Antibody variants against small nuclear ribonucleoprotein G

Target, small nuclear ribonucleoprotein G: MSKAHPPELKKFMDKKLSLKLNGGRLVQGILRGFDPFMNLVIDECVEMATSGQQNNIGMVVIRGNSIIMLEALERV

Starting antibody Fv: VH: QVQLQESGPGLVKPSQTLSLTCSFSGFSLDDEVIYVGWIRQPSGKGLEWLAYIGYKDKKSYNPSLKSRLTISKDTSKNQVSLKITSVTAADTAVYFCARRYGLILDYWGQGTLVTVSS VL: DIQMTQSTSSLSASVGDRVTITCRASQRIGVAVAWYQQKPGKAVKLLIYYAFILFSGVPSRFSGSGSGTDYTLTISSLQQEDFATYFCQQSRSEPWTFGQGTKLEIK

Backbone model:
Amino acid sequence: MSKAHPPELKKFMDKKLSLKLNGGRLVQGILRGFDPFMNLVIDECVEMATSGQQNNIGMVVIRGNSIIMLEALERV
Amino acid sequence: QVQLQESGPGLVKPSQTLSLTCSFSGFSLDDEVIYVGWIRQPSGKGLEWLAYIGYKDKKSYNPSLKSRLTISKDTSKNQVSLKITSVTAADTAVYFCARRYGLILDYWGQGTLVTVSS
Amino acid sequence: DIQMTQSTSSLSASVGDRVTITCRASQRIGVAVAWYQQKPGKAVKLLIYYAFILFSGVPSRFSGSGSGTDYTLTISSLQQEDFATYFCQQSRSEPWTFGQGTKLEIK
């Protein structure tokens, strides 16, 4: 079974990330968990609305298939 | 295919040490996100997490029991062992081992009953 | 420690019913919740993790919802094989703790 490999995600545990999602959405938050399919648990999650407003959406799951790009905002 | 199987003594006398072994297949403990842990269930009661062990002997114990618990592994045999010292009737339970993937307990064994009786 | 409470210990239902099982956390745990199915003498089965993600191989009639402190497991059309005990579990902080379980019985 060929799945996203968890070792690379583990180095981002407890680090603040920036995620670019489908539809041009951008969120930031702290990685607290994941699964083999790159579903991510993001805490203190903030979504950057198209209006420029920043919305705190708390602890959420980001589906792996919606992630275009993942970037650490802290030294890894 | 991920499989876990518990084995234990069935019957243990009070004040003795309870030893349990989890034999597993379909994965290894050479990945930092993988742990094997122990959960128990006394008859008619809820589940209680006990301990887990992972890569490079990373361990965690339930604080309420940690003075009596020792978890260890034998990577060459794909086994994890749990010892509980100074057992009493309160330690009578079905003992499960389970695989932990990150924050998820995704595969469990069938459980093994341990009875503490004089 | 975080307490997980399933206020209903037993629930009776018929095949084809929609069933909802609830779980409350003693503090906010976000999406750090899993649901399990337990049948006597068998391995415990993971159903739902991260509050609403369906585990591989679990039928789509199972779903999870909730956030904060209040969570539900729903079975949309109950099948004969679904009569079992169901429990929730939090993974927000150690020690990881479980609800007491809800036994789903044939009406």

H: and L: mark the binder's heavy and light chains, each numbered sequentially, and unprefixed residues are the target's. The site spans strands carrying Phe34, Asp35, Val41 and Val61, loop residues Pro36 and Met59, and a helix bearing Lys10. Every structure and effect here is computationally predicted, not measured.

L:Ile53 in CDR-L2 rests against Asn39 and Val61. Could L:Ile53Thr weaken the interaction?

Result: Yes, it likely weakens it greatly. No reliable pose emerges, but the smaller, polar threonine may cover Val61 poorly.

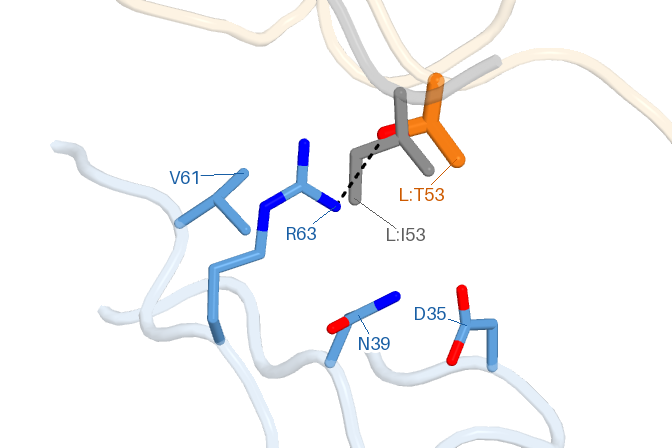
L:Ile53Thr, with the old side chain gray, the new one orange, and target Asn39 and Val61 blue. Dashes in these pictures mark polar contacts in a single prediction; the description keeps to bonds found in a majority of the models.

H:Glu32 touches Lys10, while L:Arg92 forms a salt bridge with Asp43 near the like-charged Arg32. How does H:Glu32Asp with L:Arg92Ser compare with the start?

Result: It probably underperforms by far, and cannot be placed with confidence. Serine may be too short to reach the target, though neither mutation is isolated.

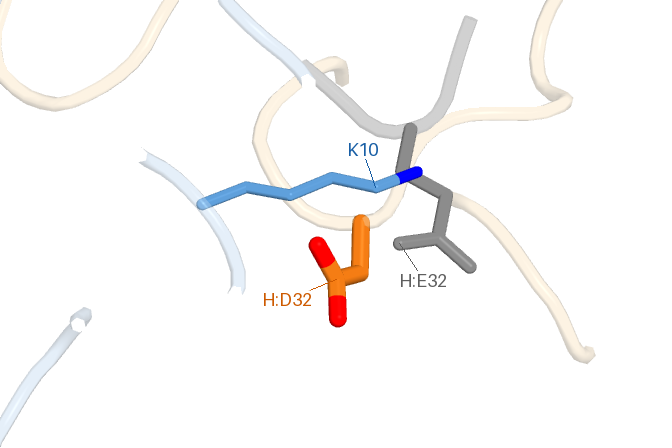
H:Glu32Asp beside target Lys10.

H:Ile104 grazes Phe34 and Asp35, and L:Val31 nestles against Val41, Met59, Val60 and Val61. What would you expect from H:Ile104Leu with L:Val31Tyr?

Result: Expect much weaker binding. With no dependable pose to inspect, one guess is that tyrosine overfills the hydrophobic patch that valine fits.

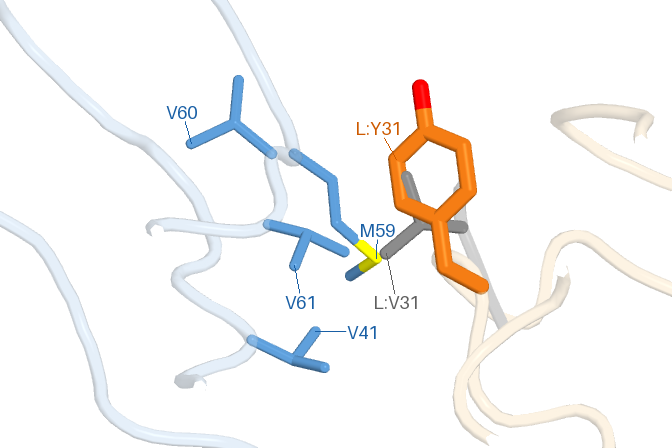
L:Val31Tyr with target Val41, Met59, Val60 and Val61.

H:Val33 contacts Lys10 and Phe34, and L:Phe52 contacts Val61 and Arg63. Could H:Val33Leu with L:Phe52Pro weaken the interaction?

Result: Unlikely; it should stay similar, and the starting design is retained. Leucine keeps valine's partners and proline keeps Val61, while L:Ile53 picks up Arg63, perhaps compensating for the lost phenyl ring.

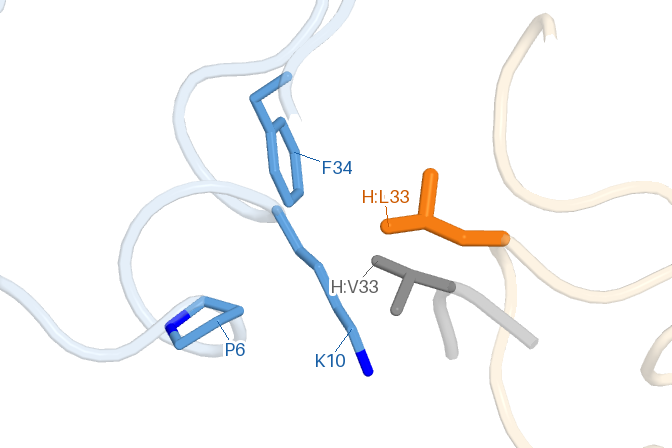
H:Val33Leu with target Pro6, Lys10 and Phe34.

H:Gly102 in CDR-H3 makes no lasting target contact. How does H:Gly102Asn compare with the best design so far?

Result: It probably outperforms it by a wide margin, and is carried forward. Asparagine lies against Phe34 and hydrogen-bonds to its backbone, plausibly anchoring the loop to the strand. H:Tyr101 also gains Phe34, and H:Ile104 settles against Asp35.

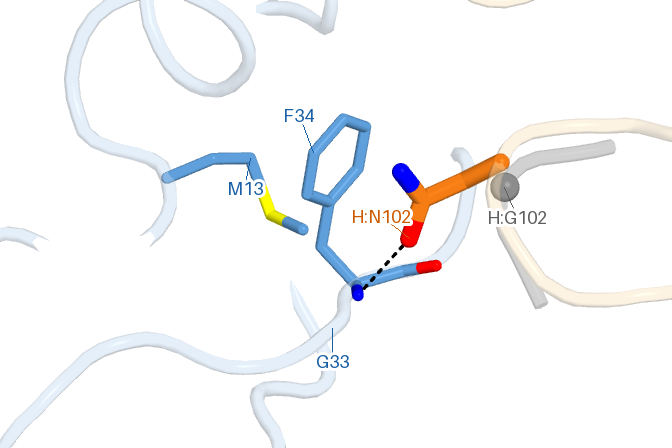
H:Gly102Asn with target Met13, Gly33 and Phe34.

The framework residue L:Tyr49 touches and hydrogen-bonds to Asp35. What would you expect from L:Tyr49His?

Result: Expect weaker binding. Histidine keeps both interactions, so the contacts do not explain the drop; its shorter reach may give poorer geometry.

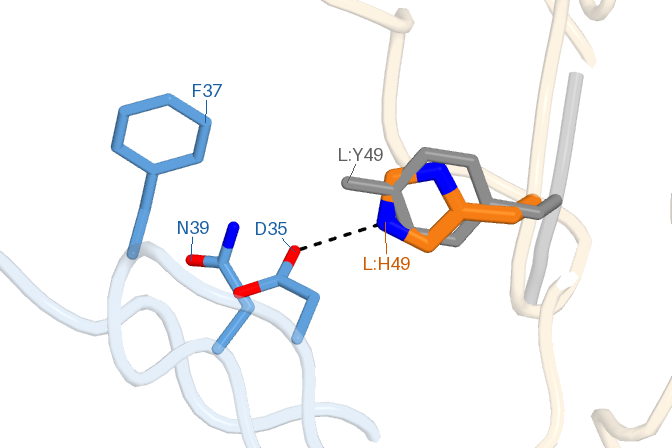
L:Tyr49His with target Asp35, Phe37 and Asn39.

L:Tyr50 in CDR-L2 covers Gly33, Phe34 and Val41 and hydrogen-bonds to the Phe34 backbone. Could L:Tyr50Ile weaken the interaction?

Result: Yes, it likely weakens it severely, leaving no trustworthy pose. Branched isoleucine presumably cannot replace a flat ring lying across the strands.

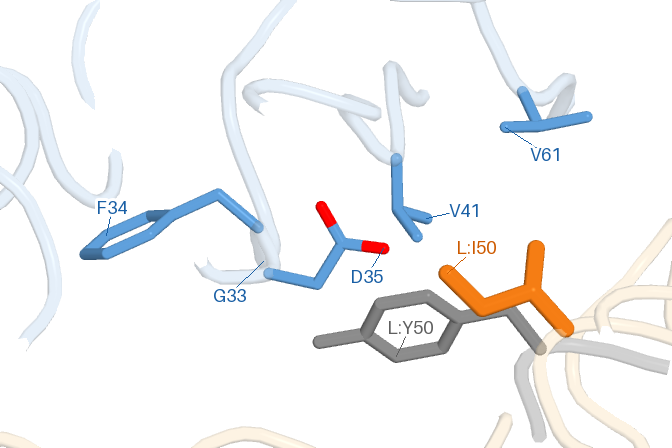
L:Tyr50Ile with target Gly33, Phe34 and Val41.

L:Tyr49 hydrogen-bonds to Asp35, and L:Ile53 meets Asn39 and Val61. How does L:Tyr49Phe with L:Ile53Met compare with the best design so far?

Result: It probably falls far short, and its placement is uncertain. Phenylalanine lacks the hydroxyl for Asp35, and flexible methionine may fit less snugly; either could be responsible.

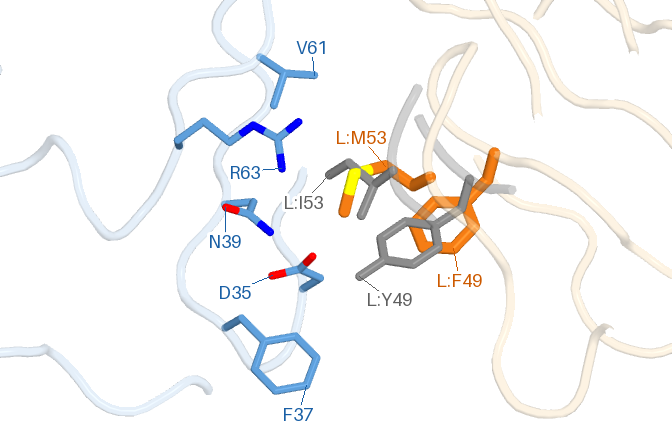
L:Tyr49Phe and L:Ile53Met with target Asp35, Asn39 and Val61.

L:Tyr50 hydrogen-bonds to the Phe34 backbone, and L:Arg92 pairs with Asp43. What would you expect from L:Tyr50Phe with L:Arg92Lys?

Result: Expect roughly unchanged binding; neither mutation is kept. Phenylalanine loses the hydrogen bond but contacts Phe34, Val41 and Val61. Lysine retains the salt bridge, avoids Arg32 and reaches Met59, possibly offsetting that loss.

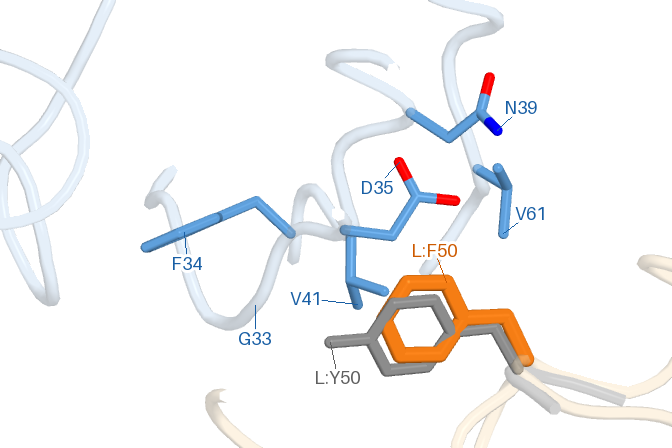
L:Tyr50Phe with target Phe34, Val41 and Val61.

H:Tyr35 in CDR-H1 only brushes Lys10, as L:Phe52 now does Val61. Could H:Tyr35Arg with L:Phe52Pro weaken the interaction?

Result: Unlikely; it should strengthen it, and both mutations are carried forward. Arginine sits near the like-charged Lys10 and proline merely skims Val61 and Arg63, so the contacts leave the gain unexplained.

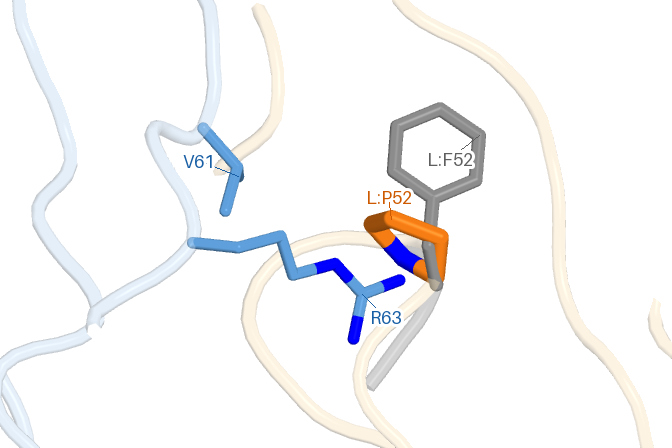
L:Phe52Pro with target Val61 and Arg63.

L:Tyr49 still hydrogen-bonds to Asp35. How does L:Tyr49Ile compare with the best design so far?

Result: It probably underperforms by a large margin. Isoleucine touches Asp35 but offers no hydrogen bond, which may leave the carboxylate partly buried without a polar partner.

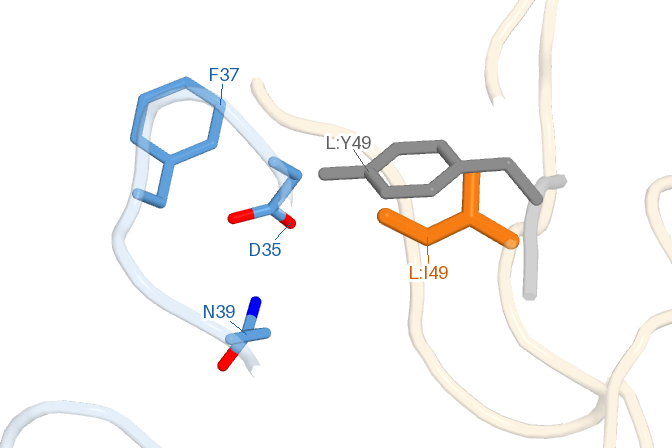
L:Tyr49Ile with target Asp35, Phe37 and Asn39.

H:Tyr101 in CDR-H3 lies along Phe34, Asp35 and Pro36. What would you expect from H:Tyr101Lys?

Result: Expect weaker binding. Lysine finds no stable partner, and H:Ile104 loses Asp35, although H:Asp31 gains a salt bridge with Lys10. An unpaired positive charge may be costly here.

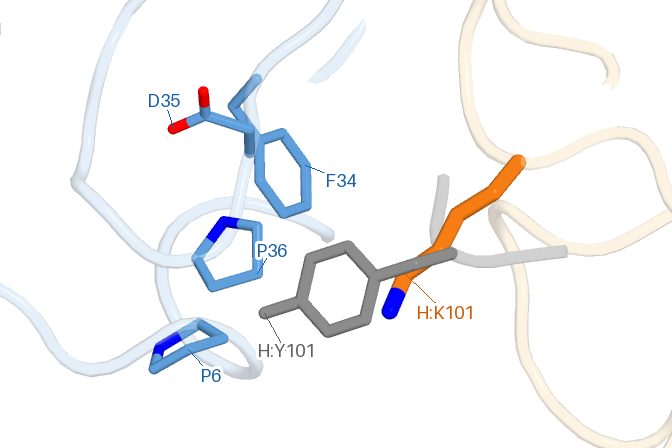
H:Tyr101Lys with target Phe34, Asp35 and Pro36.

Could H:Tyr101Asn, replacing the same ring along Phe34, Asp35 and Pro36, weaken the interaction?

Result: Unlikely; it should stay similar, and tyrosine is retained. Asparagine also lacks a stable partner, while H:Asp31 pairs with Lys10 and H:Val33 reaches Met13. The ring thus seems replaceable, suggesting that lysine's charge or length causes its penalty.

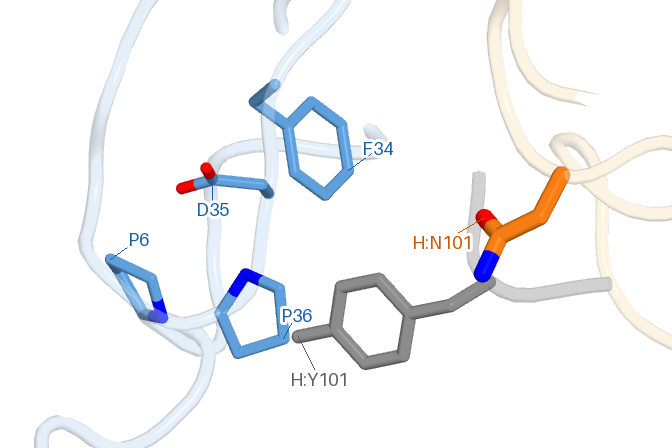
H:Tyr101Asn with target Phe34, Asp35 and Pro36.

L:Val31 touches Val41, Met59 and Val61, and L:Tyr50 hydrogen-bonds to the Phe34 backbone. How does L:Val31Ile with L:Tyr50Phe compare with the best design so far?

Result: It probably underperforms. Isoleucine loses Val61, and phenylalanine keeps the ring contacts without the hydrogen bond. Either loss could matter.

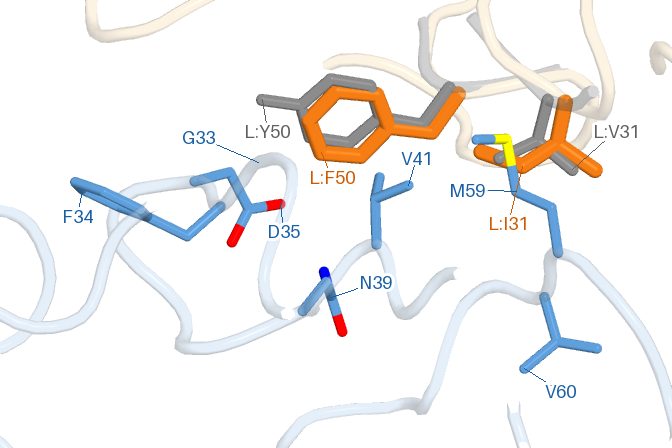
L:Val31Ile and L:Tyr50Phe with target Phe34, Val41 and Met59.

H:Glu32 now just grazes Pro7 and Lys10, while H:Tyr101 contacts Phe34, Asp35 and Pro36. What would you expect from H:Glu32Asp with H:Tyr101Phe?

Result: Expect roughly unchanged binding; this mutant is not kept. Aspartate makes no lasting contact, and phenylalanine trades Asp35 for Met1 and His5, apparently an even exchange.

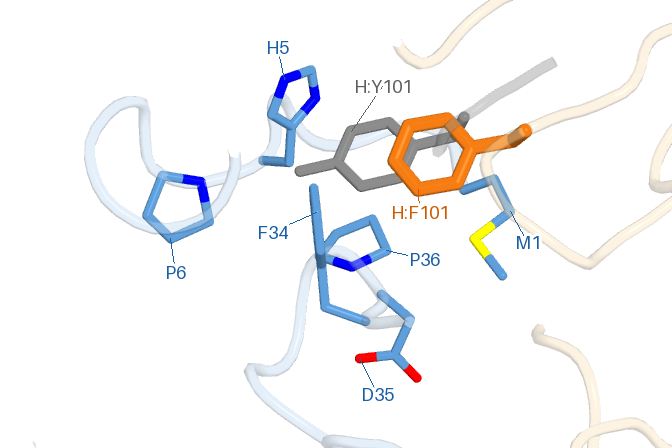
H:Tyr101Phe with target Met1, His5, Phe34 and Pro36.

H:Val33 sits against Pro6, Lys10 and Phe34, and H:Asn102 hydrogen-bonds to the Phe34 backbone. Could H:Val33Asp with H:Asn102Gln weaken the interaction?

Result: Yes, it likely weakens it sharply. Aspartate forms a salt bridge with Lys10 but loses Pro6 and Phe34. The longer glutamine touches Met13 and Phe34 without the backbone bond. The new charge pair seemingly cannot repay these losses.

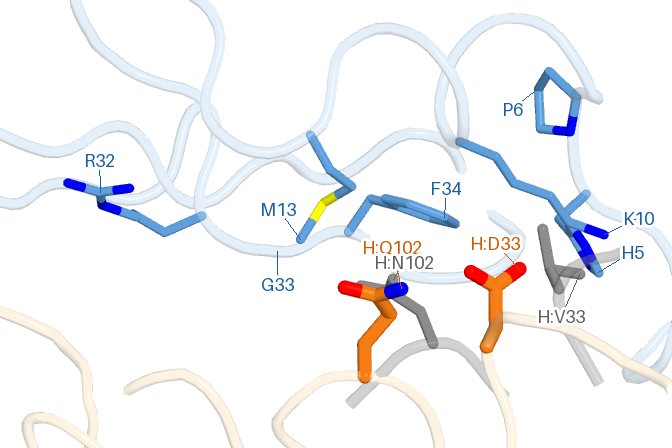
H:Val33Asp and H:Asn102Gln with target Pro6, Lys10, Met13 and Phe34.

L:Ala32 in CDR-L1 has no consistent contact, while L:Arg92 in CDR-L3 pairs with Asp43, touches Met59 and lies near Arg32. How does L:Ala32Leu with L:Arg92Tyr compare with the best design so far?

Result: It probably outperforms it, and both mutations are carried forward. Leucine reaches Val41 and Met59, while tyrosine keeps Met59 and sheds both the salt bridge and the like-charge encounter. Fuller hydrophobic cover, less repulsion or both may account for the gain.

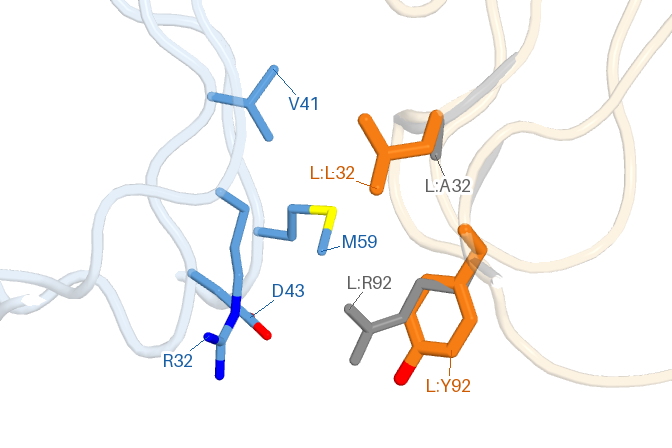
L:Ala32Leu and L:Arg92Tyr with target Arg32, Val41, Asp43 and Met59.

L:Gly30 lightly brushes Met59, and L:Tyr50 spans Gly33, Phe34 and Val41 with its backbone bond. What would you expect from L:Gly30Leu with L:Tyr50Phe?

Result: Expect much weaker binding. The binder shifts, with leucine on Met59 and Val60, and phenylalanine on Phe34 and Asp35 without the hydrogen bond. H:Tyr101 loses Phe34 and Asp35. Added bulk, lost glycine flexibility or the missing hydroxyl could drive the move.

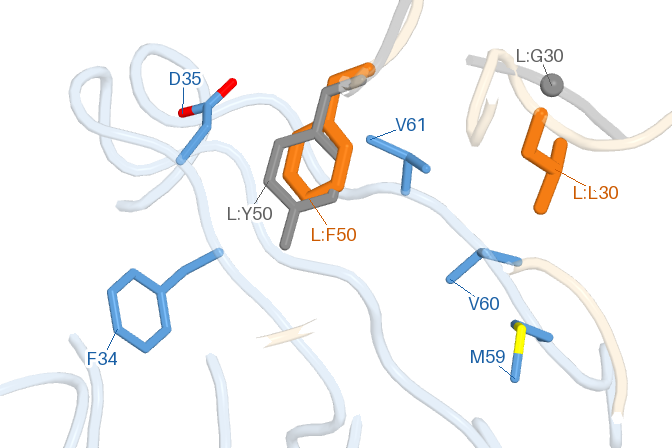
L:Gly30Leu and L:Tyr50Phe with target Phe34, Asp35, Met59 and Val60, the old binder overlaid on the new pose.

The best design overall carries H:Tyr35Arg, H:Gly102Asn, L:Ala32Leu, L:Phe52Pro and L:Arg92Tyr, and is predicted to bind far better than the start.

Its sequence: VH: QVQLQESGPGLVKPSQTLSLTCSFSGFSLDDEVIRVGWIRQPSGKGLEWLAYIGYKDKKSYNPSLKSRLTISKDTSKNQVSLKITSVTAADTAVYFCARRYNLILDYWGQGTLVTVSS VL: DIQMTQSTSSLSASVGDRVTITCRASQRIGVLVAWYQQKPGKAVKLLIYYAPILFSGVPSRFSGSGSGTDYTLTISSLQQEDFATYFCQQSYSEPWTFGQGTKLEIK

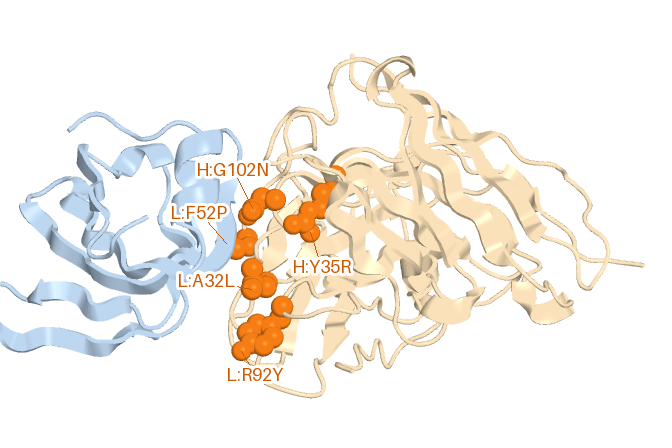
The final complex, with the target pale blue, the binder pale orange and side chains that differ from the start as orange spheres.

The predictions favor hydrogen bonds to the target's Phe34 and Asp35, flanked by close hydrophobic contact. H:Asn102, the only isolated gain, bonds to the Phe34 backbone, and L:Tyr49 suits Asp35 better than histidine or isoleucine does. L:50 appears to need an aromatic ring, with tyrosine the safer choice, since phenylalanine holds level only alongside L:Arg92Lys.

Over Val41, Met59 and Val61, they favor the aliphatic L:Val31, L:Leu32 and L:Ile53, with a sizeable side chain at L:92 that need not be charged. H:33 appears to prefer a nonpolar residue against Phe34, while H:101 is more tolerant. They disfavor lysine at H:101 and threonine at L:53. On the less certain evidence of paired mutations, they also disfavor extra bulk at L:30 or L:31, serine at L:92, aspartate at H:33 and glutamine at H:102.